Designing an antibody against a Roseobacter Lrp/AsnC ligand binding domain

A surface crowded with charges poses a chemical problem: its polar groups are comfortable in water, and a binder that covers them must replace the hydrogen bonds they give up. This site on the Lrp/AsnC ligand binding domain-containing protein from Roseobacter mixes acidic and basic side chains across helices and loops, with few hydrophobic residues between them.

Target sequence: MTTCVFIQIRCTPGSTYRVAEEIALREIHSELYSTSGDFDLMMKVYIPQDADVGKYINDQLLDIKGIERSLTTMTFKVF

Starting antibody Fv: VH: QVQLKESGPGLVAPSQSLSITCTVSGFSLTRYPVNWVRQPPEKGLEWLGMILKSGRTYYNSALKSRLSITKDNSKSQVFLKMNSLQTDDTARYYCAMRQHSSGKDYWGQGTLVTVSA VL: NIMMTQSPSSLAVSAGEKVTMSCKSSQSLLPPGGDDNFLAWYQQKPGQSPKLLIYWGSDRASGVPDRFTGSGSGTDFTLTINSVQTEDLAVYYCHQFRLISTFGGGTKLEIK

Structure prediction before any mutation:
């Protein structure tokens, strides 16, 4: 059973499309959206079974230039 | 250290199929796409296609009917197959990995394939 | 495929001179509502693999000297070398990278 998380991404000004393109080419997301508010992108990500969630996410995003910060929301139950 | 290295047959007869292997190291095919590009002698670069981590592929539309890109993640290898070779398919064939957001770019040295009777 | 047309096909200049070369695309490389052009420039020196110089229209890749400047937007792009050095002898290719990627035909730069 893979874990589902939601990740909001704040991009450096002018870099949102660059970051979204890299995420898409690496197929990090299952869903990816541009959003309003304090963050520029929202994505749904499935974490491999038995992976360290924090390490997996950090490894996926570490070398993508243009990310100022990210916020990961853990999930516990699907309704 | 990221490296890519192409290995191909050297000489191929017309109408036959080409198979080239790109062996990668320093990165995982389960995370990054790989591109194929060719360059005929003394001519320009031509993008052939790419393969994503899921195995999804995109091809140059002019060559799509003759191209197949596959991979073996456990062997760190990407494969290019091209059918129905003609003499104008003579070129140096490269594999490459590019990180668009960071401006990093990695190319193999290329392998020369000559199509000649 | 998006067609990429480069001009001139070749040019020769003296070291220290300024060089410009043109790249035109058959479709806009600036997505509606976006700020970034899907355009790169590559340098290929004799006997070498291509090397990325400029990405996203105007950003210099790591280690690329300040004399290389990418400019333009939409369908018209320019690579400028403000003071050509002898090591700049190469063919320069523009490259669009919207999924189905395309290279231009190249501009050969020679140093007198």
């Amino acid at each position: 059973m893979t874990t589902c998380v939601f990740i909001q991404i704040r991009c450096t000004p002018g870099s949102t499309y660059r970051v979204a393109e890299e995420i898409a080419l690496r197929e990090i997301h299952s869903e990816l959206y541009s959003t309003s508010g304090d963050f520029d992108l929202m994505m749904k990500v499935y974490i491999p079974q038995d992976a360290d969630v924090g390490k997996y996410i950090n490894d996926q995003l570490l070398d993508i230039k243009g990310i100022e910060r990210s916020l990961t929301t853990m999930t516990f139950k699907v309704f | 250290q990221v490296q890519l290295k192409e290995s191909g047959p050297g000489l191929v007869a017309p109408s036959q199929s080409l198979s080239i292997t790109c062996t990668v190291s320093g990165f995982s095919l389960t995370r990054y796409p790989v591109n194929w590009v060719r360059q005929p002698p003394e001519k320009g670069l031509e993008w052939l296609g790419m393969i994503l981590k899921s195995g999804r592929t995109y091809y140059n539309s002019a060559l799509k009917s003759r191209l197949s890109i596959t991979k073996d993640n456990s062997k760190s290898q990407v494969f290019l197959k091209m059918n129905s070779l003609q003499t104008d398919d003579t070129a140096r064939y490269y594999c490459a990995m590019r990180q668009h957001s960071s401006g990093k770019d990695y190319w193999g040295q290329g392998t020369l394939v000559t199509v000649s009777a | 495929n998006i067609m990429m047309t480069q001009s001139p096909s070749s040019l020769a200049v003296s070291a220290g001179e300024k060089v410009t070369m043109s790249c035109k695309s058959s479709q806009s490389l600036l997505p509606p509502g976006g700020d970034d052009n899907f355009l790169a420039w590559y340098q290929q020196k004799p006997g070498q693999s291509p090397k990325l110089l400029i990405y996203w229209g105007s950003d210099r890749a790591s280690g690329v000297p300040d004399r290389f400047t990418g400019s333009g937007s939409g369908t018209d792009f320019t690579l400028t070398i403000n003071s050509v050095q002898t090591e700049d002898l190469a063919v320069y290719y523009c490259h669009q990278f919207r999924l189905i990627s395309t290279f231009g035909g190249g501009t050969k730069l020679e140093i007198k």

All structures and effects on binding here are a prediction model's presumably reasonable guesses, not measurements. Residues are numbered sequentially along each chain, and each variant is compared with its parent, the best design so far.

1. What does light-chain G34→A do in CDR-L1? Result: It is predicted to boost binding, and this variant becomes the parent. Glycine only grazes target Y17, whereas alanine rests against it. The added methyl group probably supplies a little nonpolar contact with the ring.

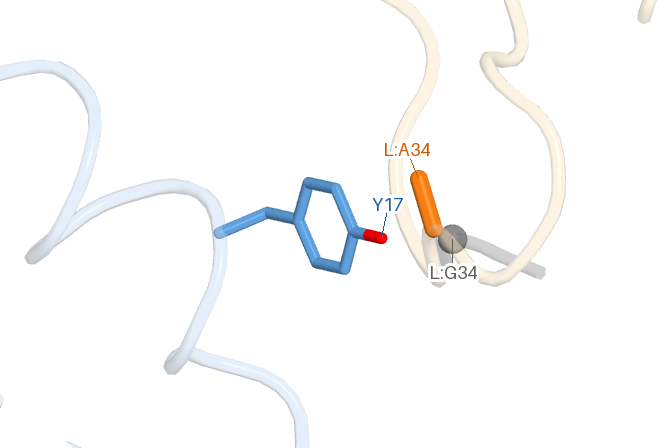
Light-chain G34→A beside target Y17, with the old side chain in gray, the new one in orange and the target in blue. The close-ups each come from a single predicted structure, whose polar contacts are dashed; only those that persist from model to model count as bonds in the text.

2. What happens with heavy-chain K53→Y in CDR-H2 together with heavy-chain S101→Y in CDR-H3? Result: The pair is expected to reduce affinity sharply and is discarded. In the parent, K53 hydrogen-bonds to the backbone of target R26 and E27, while S101 bonds to target E22 and the backbone of K65. The variant cannot be placed reliably on the target. Bulky rings may disrupt these close polar contacts, but neither substitution can be blamed alone.

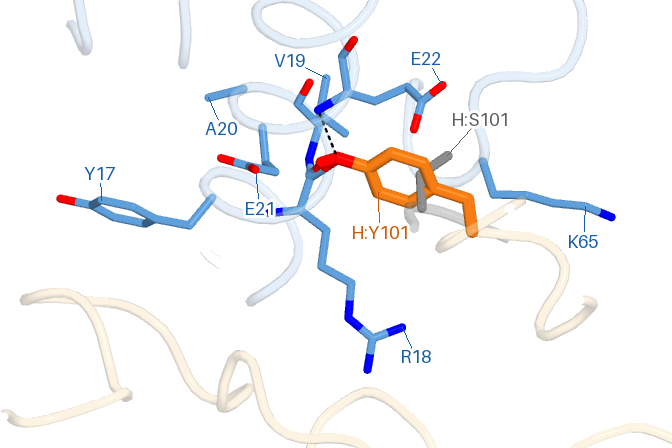
Heavy-chain S101→Y with target Y17 through E22 and K65.

3. How does heavy-chain S54→G in CDR-H2 fare? Result: It is predicted to diminish binding greatly, so serine stays. S54 hydrogen-bonds to target E27 through both its backbone and its hydroxyl. Glycine removes the hydroxyl and may loosen the loop, although there is no dependable model of this complex to check.

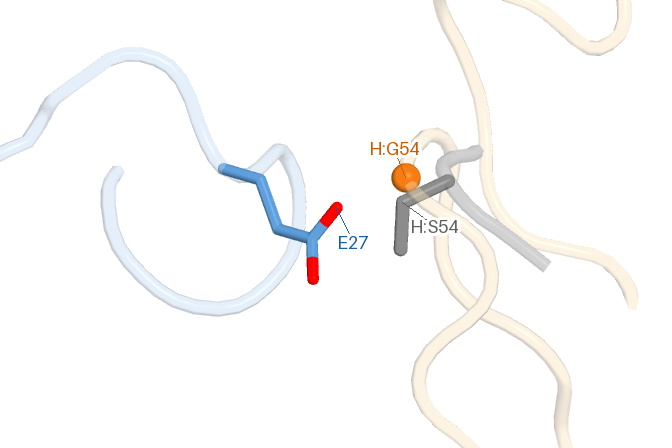
Heavy-chain S54→G beside target E27.

4. What follows from light-chain P31→T in CDR-L1? Result: The substitution is expected to enhance affinity and is carried forward. Proline has no consistent contact here, but threonine lies against target Y17. Light-chain P32 joins it as light-chain A34 loses that contact, and heavy-chain S101 gains a hydrogen bond to target E22. Freeing the backbone from proline may let the loop settle differently around the tyrosine.

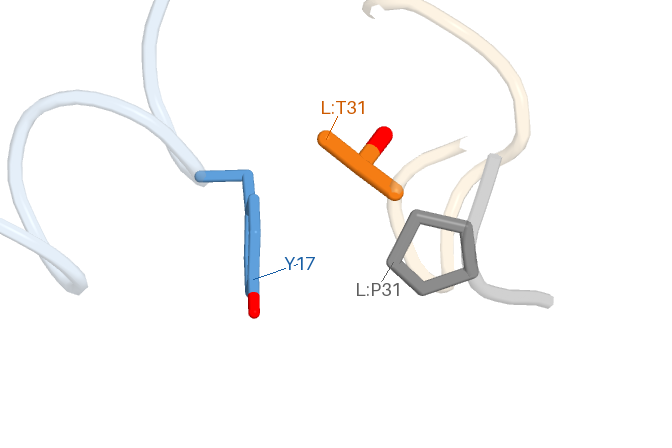
Light-chain P31→T beside target Y17.

5. What is the effect of heavy-chain Q99→L in CDR-H3? Result: Leucine is predicted to diminish binding, and the parent stands. Glutamine hydrogen-bonds to target D63, while leucine merely brushes target E22, R26 and D63. Heavy-chain H100 and S101 also lose hydrogen bonds to target E21 and E22, suggesting that the change unsettles the neighboring stretch of loop.

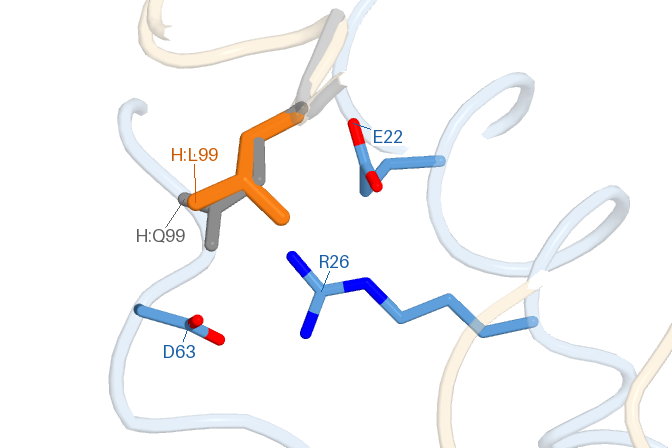
Heavy-chain Q99→L with target E22, R26 and D63.

6. What about heavy-chain R31→S in CDR-H1? Result: This is expected to reduce affinity substantially and is dropped. Arginine lies against target D59 and bonds to its backbone, despite sitting near the like charge of target R26. Serine relieves that repulsion and makes a backbone hydrogen bond to R26, but the D59 contacts disappear, as do two CDR-H3 hydrogen bonds. Serine is probably too short to do arginine's job.

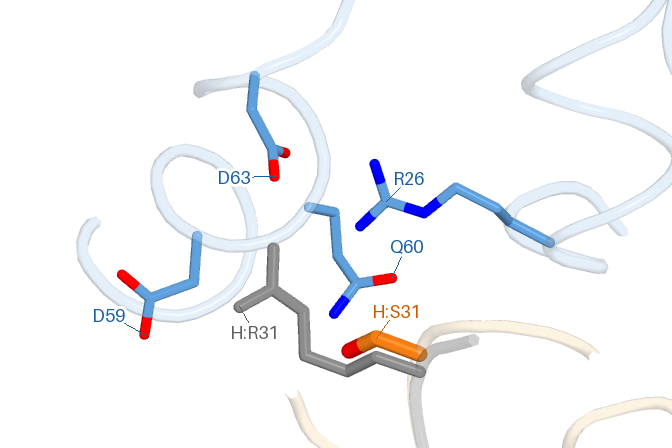
Heavy-chain R31→S with target R26, D59, Q60 and D63.

7. How does CDR-H2 respond to heavy-chain L52→N? Result: Predicted binding diminishes steeply, so leucine remains. L52 rests against target E27, and the variant has no trustworthy bound arrangement. Asparagine is similar in size but polar, so leucine's nonpolar surface may be what suits the glutamate's carbon stem.

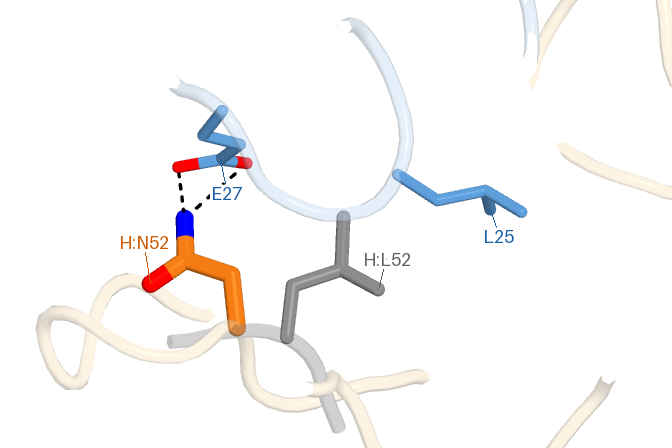
Heavy-chain L52→N with target L25 and E27.

8. What does heavy-chain S101→K do in CDR-H3? Result: Lysine is expected to reduce affinity severely and is not kept. Serine nestles between target E22 and K65, hydrogen-bonding to both. Lysine could in principle pair with E22, yet no convincing complex emerges. It may be too long for the space, and it brings positive charge toward K65.

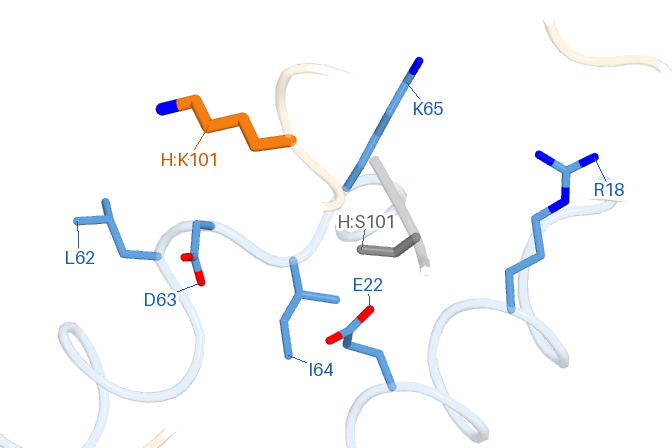
Heavy-chain S101→K laid onto the parent's pose, with target R18, E22 and L62 through K65.

9. What comes of heavy-chain Y32→L in CDR-H1? Result: It is predicted to diminish binding, and tyrosine is retained. Y32 touches target R26 and D63 and hydrogen-bonds to the latter, whereas leucine keeps only the R26 contact. Heavy-chain Q99 loses its bond to D63 too. New contacts, from heavy-chain P33 to target L25 and heavy-chain K53 to target Q60, apparently do not compensate.

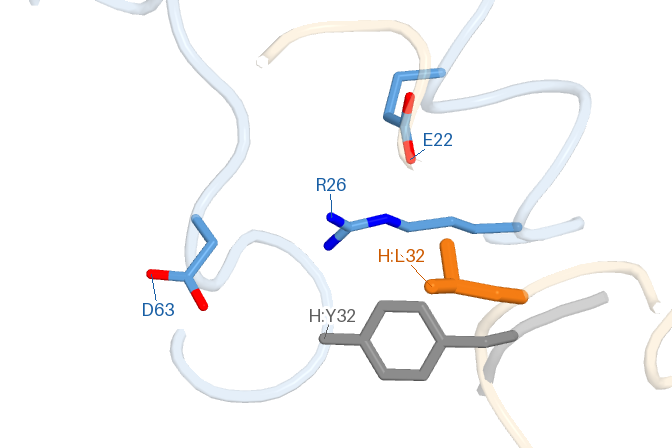
Heavy-chain Y32→L with target E22, R26 and D63.

10. How does heavy-chain K53→R in CDR-H2 compare? Result: Expected affinity is essentially unchanged, and the parent keeps lysine. Arginine preserves the hydrogen bonds to target R26 and E27 and adds others to target Y56 and Q60, but no longer packs against R26. The lost packing, or the cost of shedding water, may offset the extra bonds.

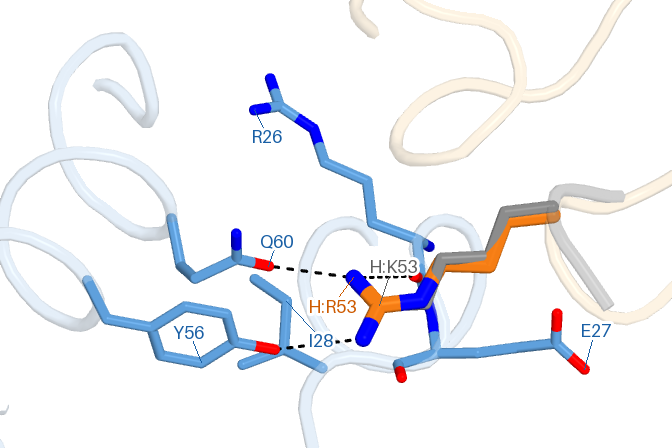
Heavy-chain K53→R with target R26, E27, I28, Y56 and Q60.

11. What happens when heavy-chain R31→K in CDR-H1 accompanies light-chain G33→D in CDR-L1? Result: Together they are predicted to boost binding, and both enter the parent. Lysine keeps the bond to target D59's backbone and adds a salt bridge to target D63, though it remains near target R26. Meanwhile D63 loses its packing with heavy-chain Y32 and its bond to heavy-chain Q99. Light-chain D33 only skims target Y17, where glycine had no regular contact. The salt bridge is a plausible contributor, but neither substitution is tested alone.

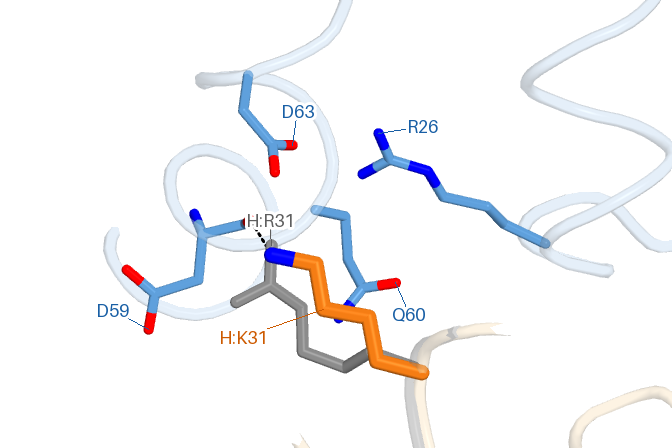
Heavy-chain R31→K with target R26, D59, Q60 and D63.

12. What about heavy-chain K31→E in CDR-H1 with heavy-chain S102→D in CDR-H3? Result: The combination is expected to reduce affinity greatly, and neither is adopted. Glutamate trades lysine's bonds to target D59 and D63 for a salt bridge to target R26 and a hydrogen bond to target Q60. D102 touches target K65 as serine did, but heavy-chain S101 loses its K65 packing and one bond to target E22. Extra negative charge may suit this acid-rich site poorly, though the two effects cannot be separated.

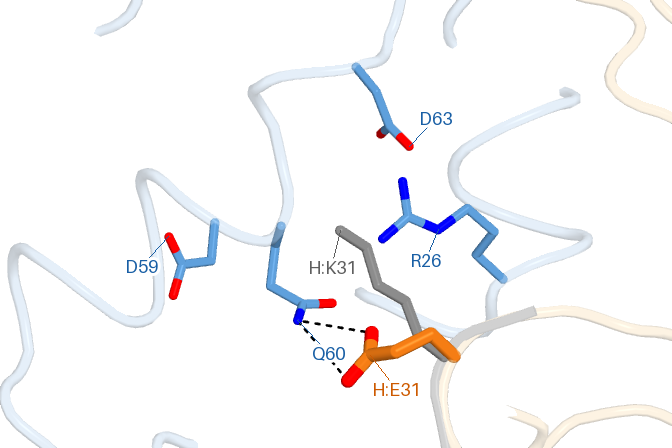
Heavy-chain K31→E with target R26, D59, Q60 and D63.

13. What does light-chain Y55→K do in the framework? Result: Binding is predicted to diminish markedly, so tyrosine stays. Y55 makes only glancing contact with target K65, and lysine makes no lasting contact at all. However, CDR-H3 loses hydrogen bonds to target E21, E22 and K65, which suggests that the ring helps support that loop.

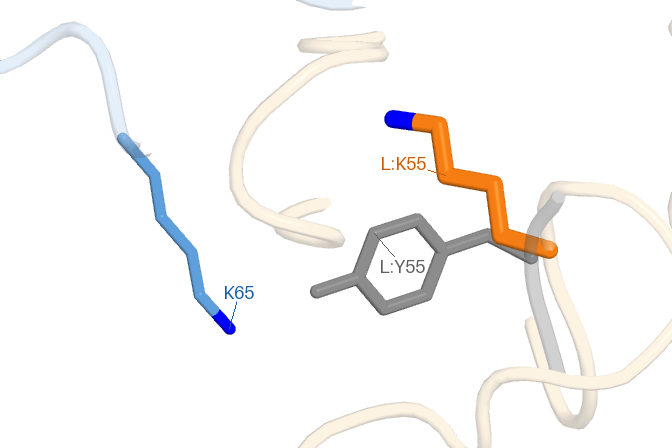
Light-chain Y55→K beside target K65.

14. How does heavy-chain L52→W in CDR-H2 fare? Result: Tryptophan is expected to reduce affinity sharply and is set aside. It keeps leucine's contact with target E27 and also reaches target L25. Elsewhere, heavy-chain H100 and light-chain F38 stop packing against target E21, and heavy-chain S101 loses a bond to target E22. The larger ring may push the rest of the interface out of register.

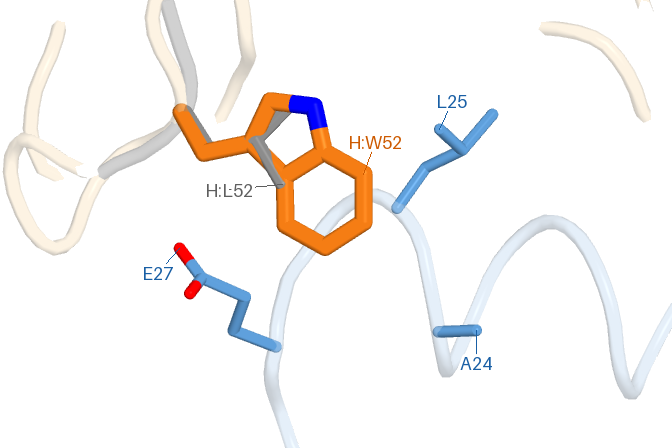
Heavy-chain L52→W with target A24, L25 and E27.

15. What follows from heavy-chain S54→N in CDR-H2? Result: It is predicted to diminish binding severely, leaving the parent in place. Serine grips target E27 with backbone and hydroxyl, whereas the variant yields no reliable complex. Asparagine can also donate hydrogen bonds, so this result, taken with glycine's, points to a need for serine's particular reach and geometry.

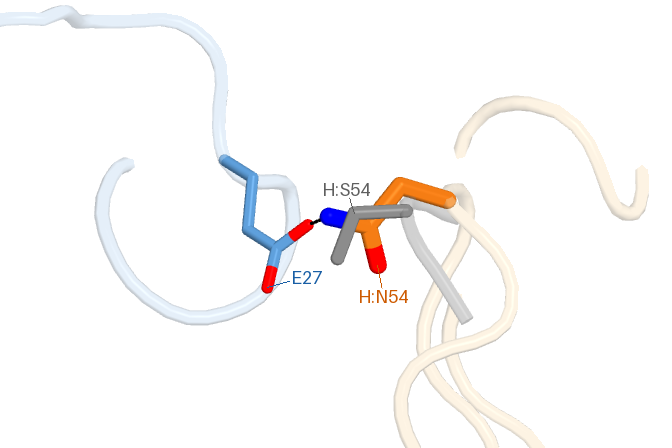
Heavy-chain S54→N beside target E27.

The best design is variant 11, which carries light-chain P31→T, G33→D and G34→A plus heavy-chain R31→K. Together these are expected to enhance affinity greatly over the start, and the interface is modelled with confidence.

Final sequence: VH: QVQLKESGPGLVAPSQSLSITCTVSGFSLTKYPVNWVRQPPEKGLEWLGMILKSGRTYYNSALKSRLSITKDNSKSQVFLKMNSLQTDDTARYYCAMRQHSSGKDYWGQGTLVTVSA VL: NIMMTQSPSSLAVSAGEKVTMSCKSSQSLLTPDADDNFLAWYQQKPGQSPKLLIYWGSDRASGVPDRFTGSGSGTDFTLTINSVQTEDLAVYYCHQFRLISTFGGGTKLEIK

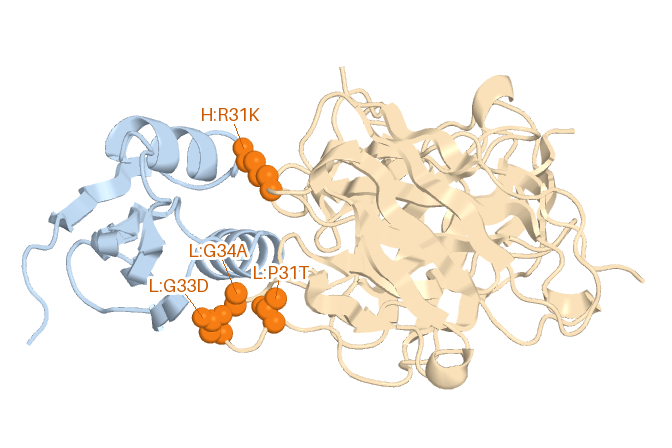
The whole final complex, with the target in pale blue, the antibody in pale orange and side chains that differ from the start as orange spheres.

What does this target want from a binder? In the heavy chain, the predictions favor closely fitted polar contacts: small serines at 54 for target E27 and at 101 for target E22 and K65, H100 against target E21 and L25, and Y32 bonding to target D63. They also favor glutamine over leucine at 99, and long, positive side chains at 31, reaching target D59 and D63, and at 53, where lysine and arginine serve about equally. Position 52 appears to need leucine's moderate nonpolar bulk.

In the light chain, the favored design surrounds target Y17 with T31, P32 and F38, sets W56 against target R18 and E21, and pairs D36 and D59 with R18. The predictions argue against enlarging the two key serines, replacing hydrogen-bonding side chains with leucine, or swapping light-chain Y55 for lysine. They also warn against gaining a local contact at the expense of CDR-H3's hydrogen bonds.